Reading the interface of a minibinder against an AbiEii/AbiGii family protein

The surface covered by this binder was a patch of helices and neighbouring loops, mostly toward the C-terminal end of the target, where hydrophobic side chains lay among charged ones. The target was a nucleotidyl transferase AbiEii/AbiGii toxin family protein from Lysinibacillus, possibly a single domain of it. All the structures and binding effects described here were computed, and none was measured.

The target sequence was: MGNKSSISMNVFDQIMNVAQENDAHVDELVSRYIQERFIYRLSVSSYQDQFWVRGDSLLVALTNGFIKQPQEISLTAKPIAQKISMMKHAFQEICGIELLEDGVVFLGSEIEISLKKDMIHLKIPATLSHISTYIIVTIRFTEIIPLAPKTIVFQSLLETTSPVLVTASAEFALAEQFVEMYQYPTLETTIKAFYDVFAVLKTQKIEGRVLQQCIIEMFDCQRLILERNHPLFMKQLADQTVAFVEIIKQVQRFFRPVYEVLLNEDEFFKRWDCEYQIWQ

The 65-residue minibinder started as: SEEEVEERVQEIINGAAYVVENQGLFDERKAEELFESEFIEEFFGLSPEESKLYRKKFSEYLKKL

The predicted pose of the binder on its target:
Amino acid sequence: MGNKSSISMNVFDQIMNVAQENDAHVDELVSRYIQERFIYRLSVSSYQDQFWVRGDSLLVALTNGFIKQPQEISLTAKPIAQKISMMKHAFQEICGIELLEDGVVFLGSEIEISLKKDMIHLKIPATLSHISTYIIVTIRFTEIIPLAPKTIVFQSLLETTSPVLVTASAEFALAEQFVEMYQYPTLETTIKAFYDVFAVLKTQKIEGRVLQQCIIEMFDCQRLILERNHPLFMKQLADQTVAFVEIIKQVQRFFRPVYEVLLNEDEFFKRWDCEYQIWQ
Amino acid sequence: SEEEVEERVQEIINGAAYVVENQGLFDERKAEELFESEFIEEFFGLSPEESKLYRKKFSEYLKKL
């Protein structure tokens, strides 16, 4: 009984030590730790095969710190899990998984759930020692089941057991970005998309054939038709003093060969070497 | 509409802030060099209304760094 309070304080003290050693903000590390401990509960729950980590949460895991911890946990779910009441029940069960050693308590009975922009949002209150806070979980429904799923070990902040989940591949994530950029080349979110692709291509080996296949399937599913001279992939950018243009150019160097192979209906067997930043 | 202009410009600011913060550029000059206003205005094809609002909001963001 006093052991829960003592364990939770010890965990908080460990987080403070990590923050001091890394010149990091304690509140950011607490948020990261609480998100990690929720993902762990998901990974050992009976719901582990109904949800996939997506978006920013996947990028953090793939890019080894190139992308900083997001404010929310982003998930994908199969369409058959769309009832809000069933979703709330599932997350209450996940929250109810007690792990005394990690010191975190999720208040499943106090989950707030809403629908916003065709996504379900869950606000889940949590405590660690004297800190009362919450995490945000967002859930998007998709009919496209990830090709070539991979097992990913999420890096633990402390010496707790790391979450292990089956997630989408880097190729699948890049294919999603390719399709979005193709459809919405001037969308306000394009800046983030360029940077997220840049982070993946700096950190991941990519199989060109797998990436190509993912894009083909997404185009077929959405009934999109590939056309020549797409502005984001083919436009030459003038010499610029703005450093972000160099990120755009590198993303173009990555996607342009894939785009050209798709146009010519060839097969793309090159591999992206993230160390040398080339297809070979 | 005014609401659509505000939403569009705010999303552009959010994207720029995302990159600045992920690159650890907590120096106003370095962040401004990364996202020079004339580049953003041309890249997104901003109207005069949108450009004015973008410059105001980005300047406000830079002061918070």
């Amino acid at each position: 009984m006093g052991n829960k309070s003592s364990i939770s304080m010890n965990v908080f003290d460990q987080i403070m030590n990590v923050a001091q050693e890394n010149d990091a903000h304690v509140d950011e590390l607490v948020s990261r730790y609480i998100q990690e401990r929720f993902i762990y509960r998901l990974s050992v729950s009976s719901y582990q095969d109904q949800f996939w980590v997506r978006g920013d949460s996947l990028l953090v895991a793939l890019t080894n710190g190139f992308i900083k911890q997001p404010q929310e946990i982003s998930l994908t779910a199969k369409p058959i899990a769309q009832k809000i009441s069933m979703m709330k029940h599932a997350f209450q069960e996940i929250c109810g998984i007690e792990l005394l050693e990690d010191g975190v308590v999720f208040l499943g009975s106090e989950i707030e759930i809403s629908l916003k922009k065709d996504m379900i949002h869950l606000k889940i209150p949590a405590t660690l020692s004297h800190i009362s806070t919450y995490i945000i979980v967002t859930i998007r429904f998709t009919e496209i089941i990830p090709l070539a799923p991979k097992t990913i070990v999420f890096q633990s902040l402390l010496e707790t057991t790391s979450p292990v989940l089956v997630t989408a591949s880097a190729e699948f994530a890049l294919a999603e970005q390719f399709v979005e950029m193709y459809q919405y080349p001037t969308l306000e979110t394009t800046i983030k998309a360029f940077y997220d692709v840049f982070a993946v291509l700096k950190t991941q080996k990519i199989e060109g054939r797998v990436l190509q296949q993912c894009i083909i399937e997404m185009f077929d599913c959405q009934r999109l038709i590939l056309e020549r001279n797409h502005p984001l992939f083919m436009k030459q950018l003038a010499d610029q003093t703005v450093a972000f243009v160099e990120i755009i150019k590198q993303v173009q160097r990555f996607f342009r060969p894939v785009y050209e192979v798709l146009l010519n209906e060839d097969e793309f067997f090159k591999r992206w070497d993230c160390e040398y930043q080339i297809w070979q | 509409s005014e609401e659509e202009v505000e939403e569009r410009v705010q999303e552009i600011i959010n994207g720029a802030a995302y990159v600045v913060e992920n690159q650890g550029l907590f120096d106003e000059r370095k962040a401004e060099e990364l996202f020079e206003s004339e580049f953003i205005e041309e890249f997104f094809g901003l109207s005069p209304e949108e450009s004015k609002l973008y410059r105001k909001k980005f300047s406000e963001y830079l002061k918070k760094l």

Each design added substitutions to the baseline, the best binder so far. They came in pairs, so neither could be judged alone.

We began with p.Glu33Gln and p.Phe35Asp, and the variant looked like a far worse binder in the prediction. In the binder's central loop, Glu33 had only grazed the target, while Phe35 had rested on target Ile191 and Phe244. Neither replacement held a steady contact. Putting a carboxylate where a ring had met hydrophobic side chains was the likelier cause.

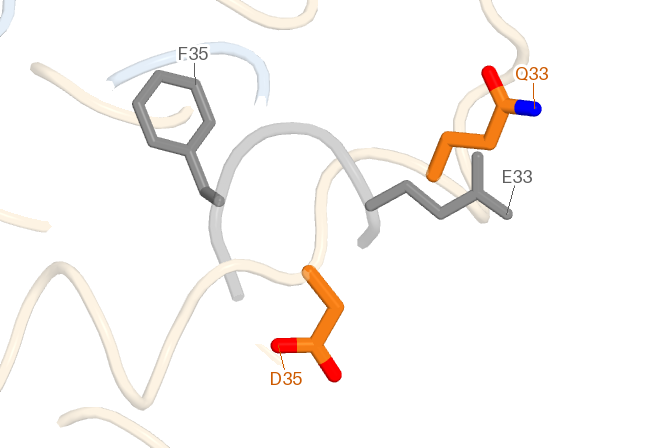
Binder p.Phe35Asp and p.Glu33Gln, with the old binder laid onto the new pose, old side chains gray and new ones orange; target residues, blue in these close-ups, are too distant to appear. Only one of the repeated predictions is pictured each time, with dashes for its possible hydrogen bonds; only those that persist from model to model count as bonds in the text.

When p.Val19Met and p.Gln23Tyr were introduced, predicted binding was greatly weakened. Both sat in the binder's first helix, where Val19 had touched target Tyr195 and Phe244, and Gln23 had touched Tyr195. The variant could not be placed reliably, so crowding by the larger side chains was only a guess.

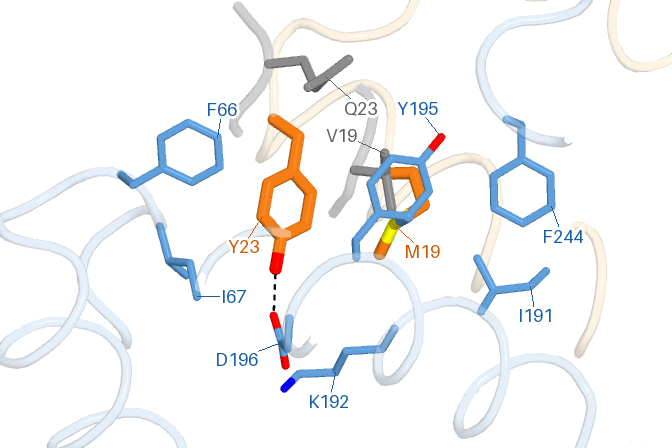
Binder p.Val19Met and p.Gln23Tyr, with target residues including Ile191, Tyr195 and Phe244.

The substitutions p.Glu7Trp and p.Gln23Leu likely left complex formation about the same, by the calculation. In the first helix, Trp7 reached target Glu188, which Glu7 had not steadily touched, and Leu23 lay against target Tyr195 as glutamine had. An added contact brought no evident gain, and the baseline stayed.

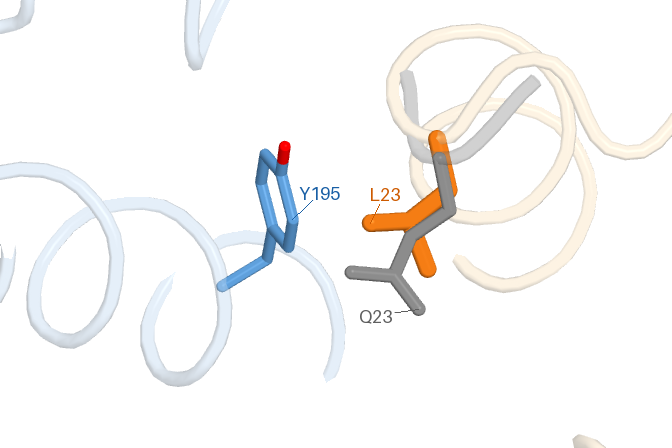
Binder p.Gln23Leu beside target Tyr195.

Predicted binding with p.Tyr18Asn and p.Phe39Ile worsened sharply. Tyr18, in the first helix, had lain against target Lys192, Tyr195 and Asp196, hydrogen bonding to the aspartate; the short asparagine merely brushed Lys192. In the second helix, Phe39 had covered target Val245 and Ile248, whereas isoleucine met Gln240 and Val245. The binder shifted, and its Arg8 lost a salt bridge to target Glu188. Shrinking both rings may have loosened the whole arrangement.

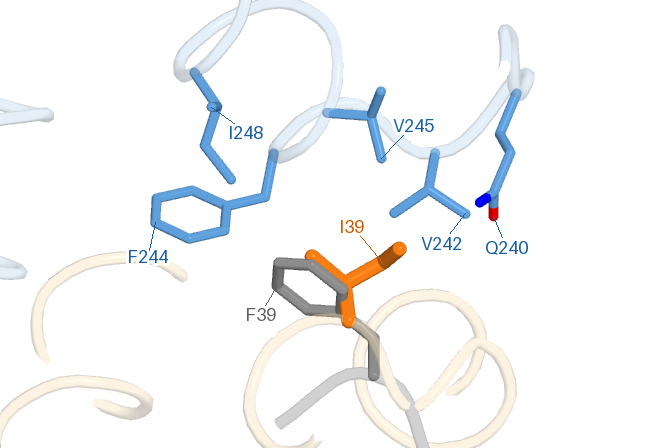
Binder p.Phe39Ile, with target Gln240, Val242, Phe244, Val245 and Ile248.

Against the target, the p.Tyr18Phe and p.Phe39Leu variant performed far worse than the baseline in the model. No dependable pose emerged. These were conservative substitutions, but phenylalanine lacked the hydroxyl for bonding to target Asp196, and leucine offered target Val245 and Ile248 less surface. Either loss could have mattered.

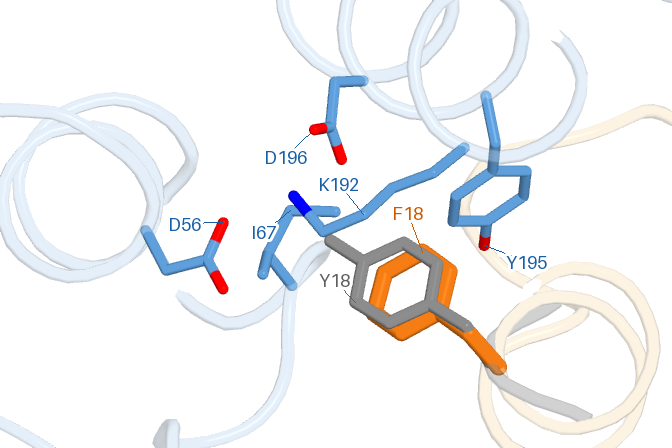
Binder p.Tyr18Phe laid onto the earlier pose, with target residues including Lys192, Tyr195 and Asp196.

All told, the p.Val19Trp and p.Leu34Lys variant was predicted to bind much more weakly. Its placement was uncertain. Tryptophan may have been too bulky for valine's place against target Tyr195 and Phe244, and lysine brought a charge to the binder loop where Leu34 had met target Ala243 and Phe244.

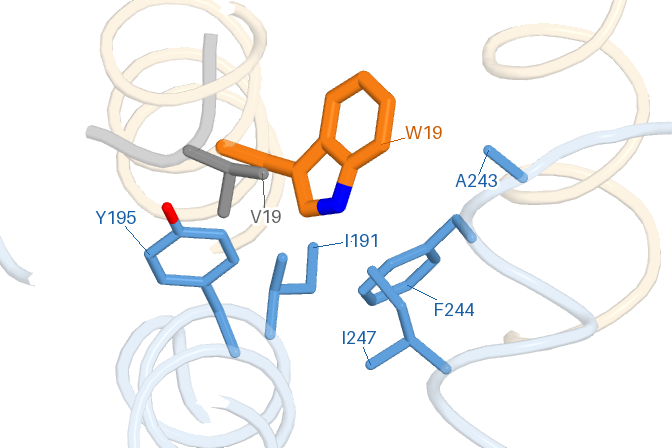
Binder p.Val19Trp, with target residues including Ile191, Tyr195 and Phe244.

The p.Val19Leu and p.Asn22Trp variant looked, computationally, like a far worse binder. Asn22, in the first helix, had touched target Tyr195 and hydrogen bonded to the backbone of target Lys68, a bond that a bulky indole would struggle to reproduce. No trustworthy pose was available to check this. Every enlargement of binder Val19 had now accompanied a steep drop, suggesting limited room there.

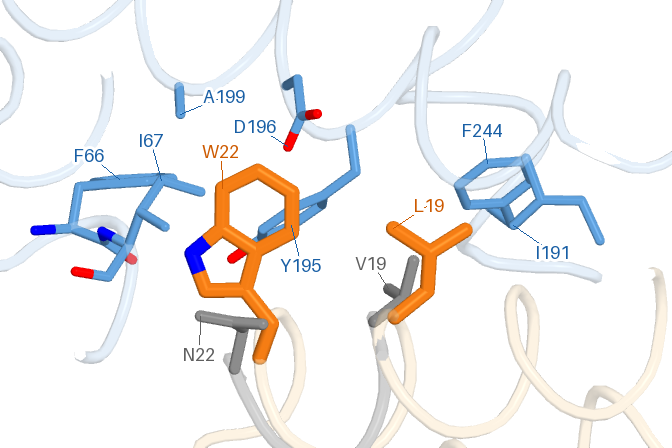
Binder p.Asn22Trp and p.Val19Leu laid onto the earlier pose, with target residues including Phe66, Ile67, Tyr195 and Phe244.

When p.Glu36Thr and p.Gly45Glu were introduced, predicted binding improved. Both lay in binder loops. Thr36 kept the glutamate's contact with target Val242, and Glu45 just reached target Lys235, where glycine had made no steady contact. Removing a charge beside a valine and adding an acid near a lysine could each have helped. Elsewhere, binder Leu25 and Phe26 gained contacts with target Phe66 and Tyr195, respectively, while Leu34 lost its packing. This design became the baseline.

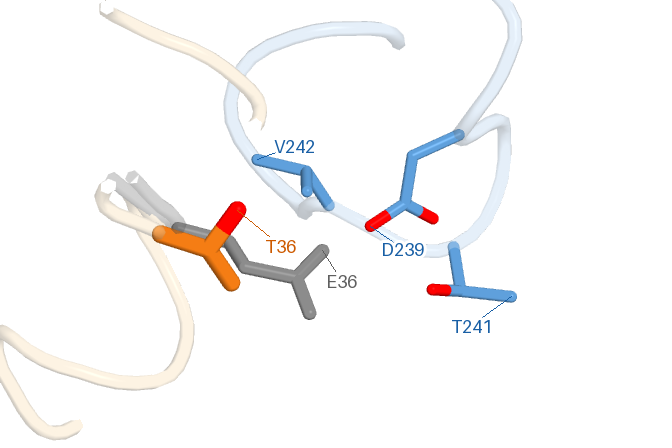
Binder p.Glu36Thr, with target Asp239, Thr241 and Val242.

The pair p.Arg8Asn and p.Phe35Tyr likely disfavored complex formation, and by a large predicted margin. Arg8, in the first helix, had formed the salt bridge with target Glu188; the neutral asparagine only grazed target Leu187. Tyr35 still lay on target Ile191 and Phe244. The lost charge pair was the more visible explanation, though a hydroxyl may also have suited that hydrophobic spot poorly.

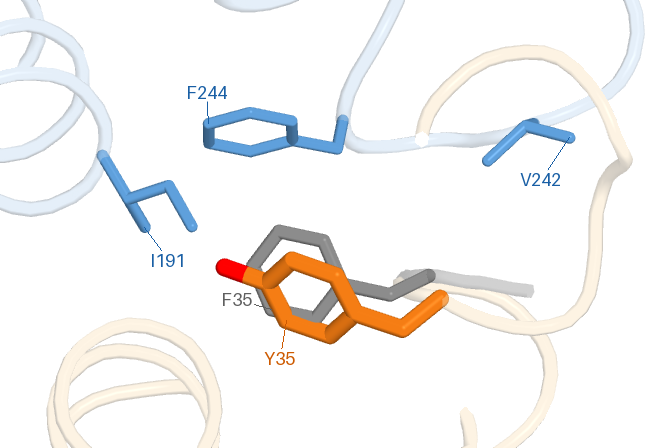
Binder p.Phe35Tyr, with target Ile191, Val242 and Phe244.

Modelled binding with p.Tyr18Phe and p.Phe44Arg worsened greatly. Again the hydroxyl that bonded to target Asp196 was gone. Phe44, at the end of the second helix, had lain on target Thr186, Glu188 and Ile191. Arginine might have paired with that glutamate, but would also have brought charge near the isoleucine. Without a credible pose, the cause stayed open.

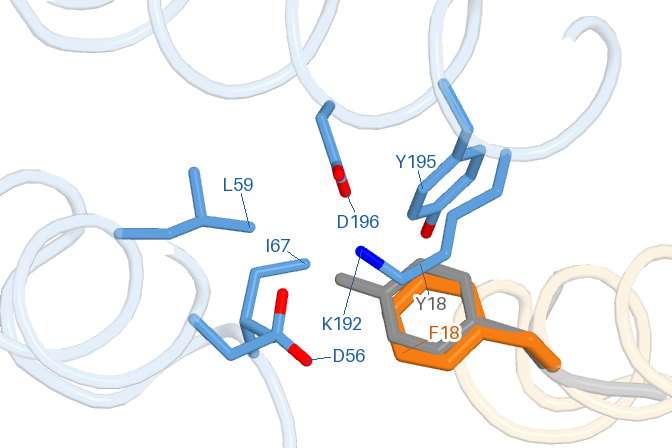
Binder p.Tyr18Phe laid onto the earlier pose, with target residues including Ile67, Lys192, Tyr195 and Asp196.

Against the target, the p.Gln23Met and p.Lys30Asp variant was predicted to perform better than the baseline. Gln23 had by now been only skimming target Tyr195, whereas methionine settled against it, and binder Leu34 regained target Ala243 and Phe244. Loop position 30 made no steady contact before or after. A flexible, nonpolar chain plausibly fitted the ring well, though leucine's earlier showing suggested that hydrophobicity alone was not enough. Both substitutions were carried forward.

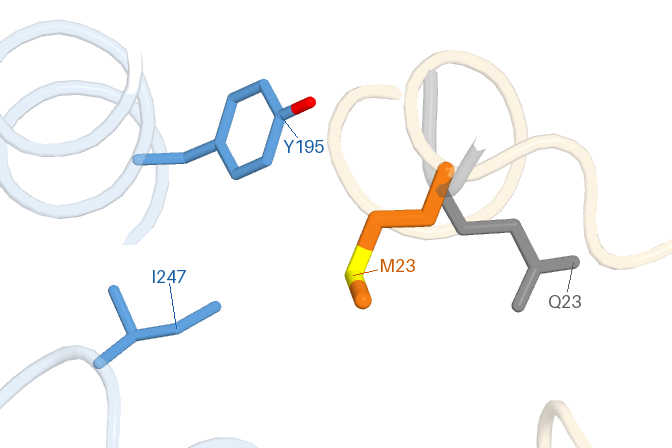
Binder p.Gln23Met, with target Tyr195 and Ile247.

All told, the p.Asn22Val and p.Phe35Leu variant was expected to bind far more weakly. Val22 still touched target Lys68 and Tyr195, but could not make asparagine's hydrogen bond to the Lys68 backbone. Leu35 kept target Phe244 and lost Ile191. Staying in contact was apparently no substitute for the polar group or the ring's reach.

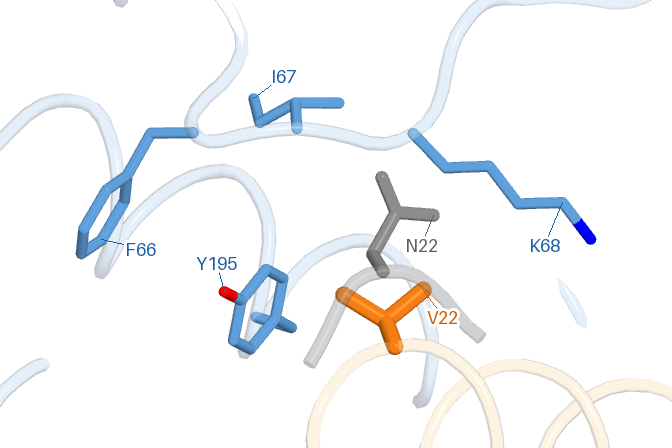
Binder p.Asn22Val, with target Phe66, Ile67, Lys68 and Tyr195.

The p.Ser37Phe and p.Phe44Leu variant looked like a better binder in the model. In the second helix, position 37 had no steady target contact with either side chain. Leu44 kept target Thr186 and exchanged Glu188 and Ile191 for Thr190, while binder Arg8 gained a hydrogen bond to the Thr186 backbone. The smaller, still nonpolar residue may have let this end settle differently. This became the baseline.

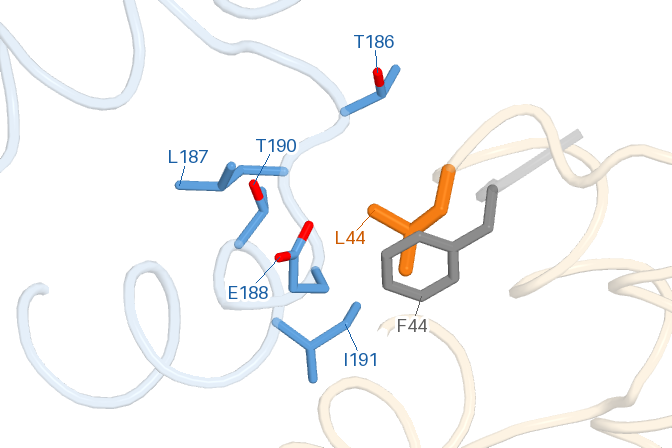
Binder p.Phe44Leu, with target Thr186, Leu187, Glu188, Thr190 and Ile191.

When p.Ala16Ile and p.Phe43Ile were introduced, predicted binding was weakened. Position 16, in the first helix, only brushed target Ile191 either way. Phe43, in the second, had nestled among target Thr190, Ile191, Phe194, Leu232, Lys235, Leu237 and Ile248. Isoleucine retained just the backbone hydrogen bond to Lys235, so vacating that pocket was the probable cost.

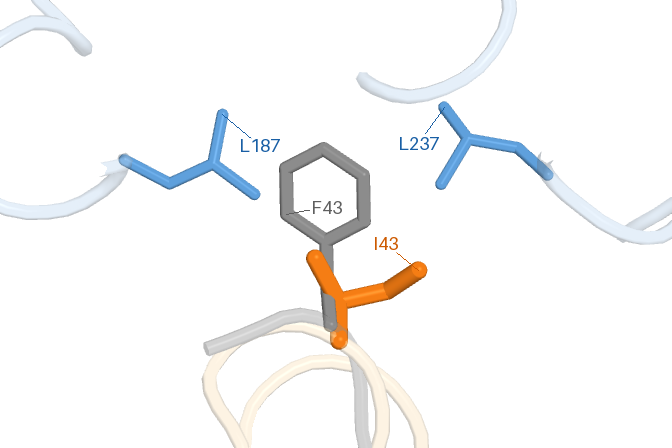
Binder p.Phe43Ile, with the old binder laid onto the new pose, and target Leu187 and Leu237.

The best design overall therefore carried p.Gln23Met, p.Lys30Asp, p.Glu36Thr, p.Ser37Phe, p.Phe44Leu and p.Gly45Glu. It was predicted to bind far better than the start, with a confidently modelled interface.

Its sequence was: SEEEVEERVQEIINGAAYVVENMGLFDERDAEELFTFEFIEEFLELSPEESKLYRKKFSEYLKKL

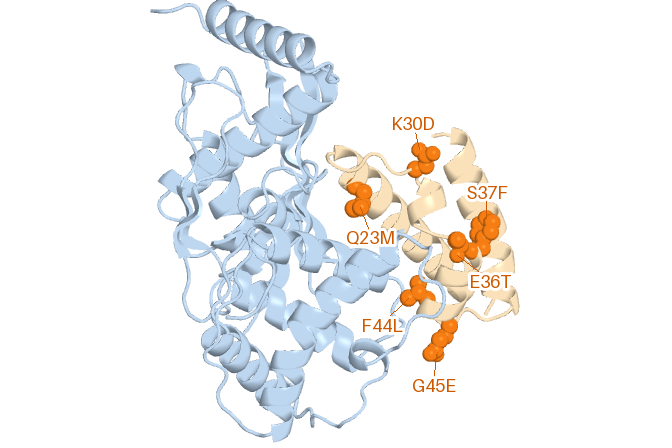
The final complex, with the target pale blue, the binder pale orange and side chains that differ from the start as orange spheres.

So what did this target want? The predictions favored phenylalanine at binder positions 35, 39 and 43, covering the hydrophobic surface around target Ile191, Phe244 and Ile248. They favored a compact Val19 and a flexible Met23 against target Tyr195, a nonpolar Leu44 by target Thr186, and Thr36 and Glu45 in the loops. They also favored specific polar partners on the binder: Arg8 for target Glu188, Tyr18 for target Asp196, and Asn22 for the target's Lys68 backbone. With the caution that every substitution had a companion, they argued against enlarging Val19, shrinking the rings at 35, 39 and 43, putting charge on hydrophobic contacts, or removing those polar partners.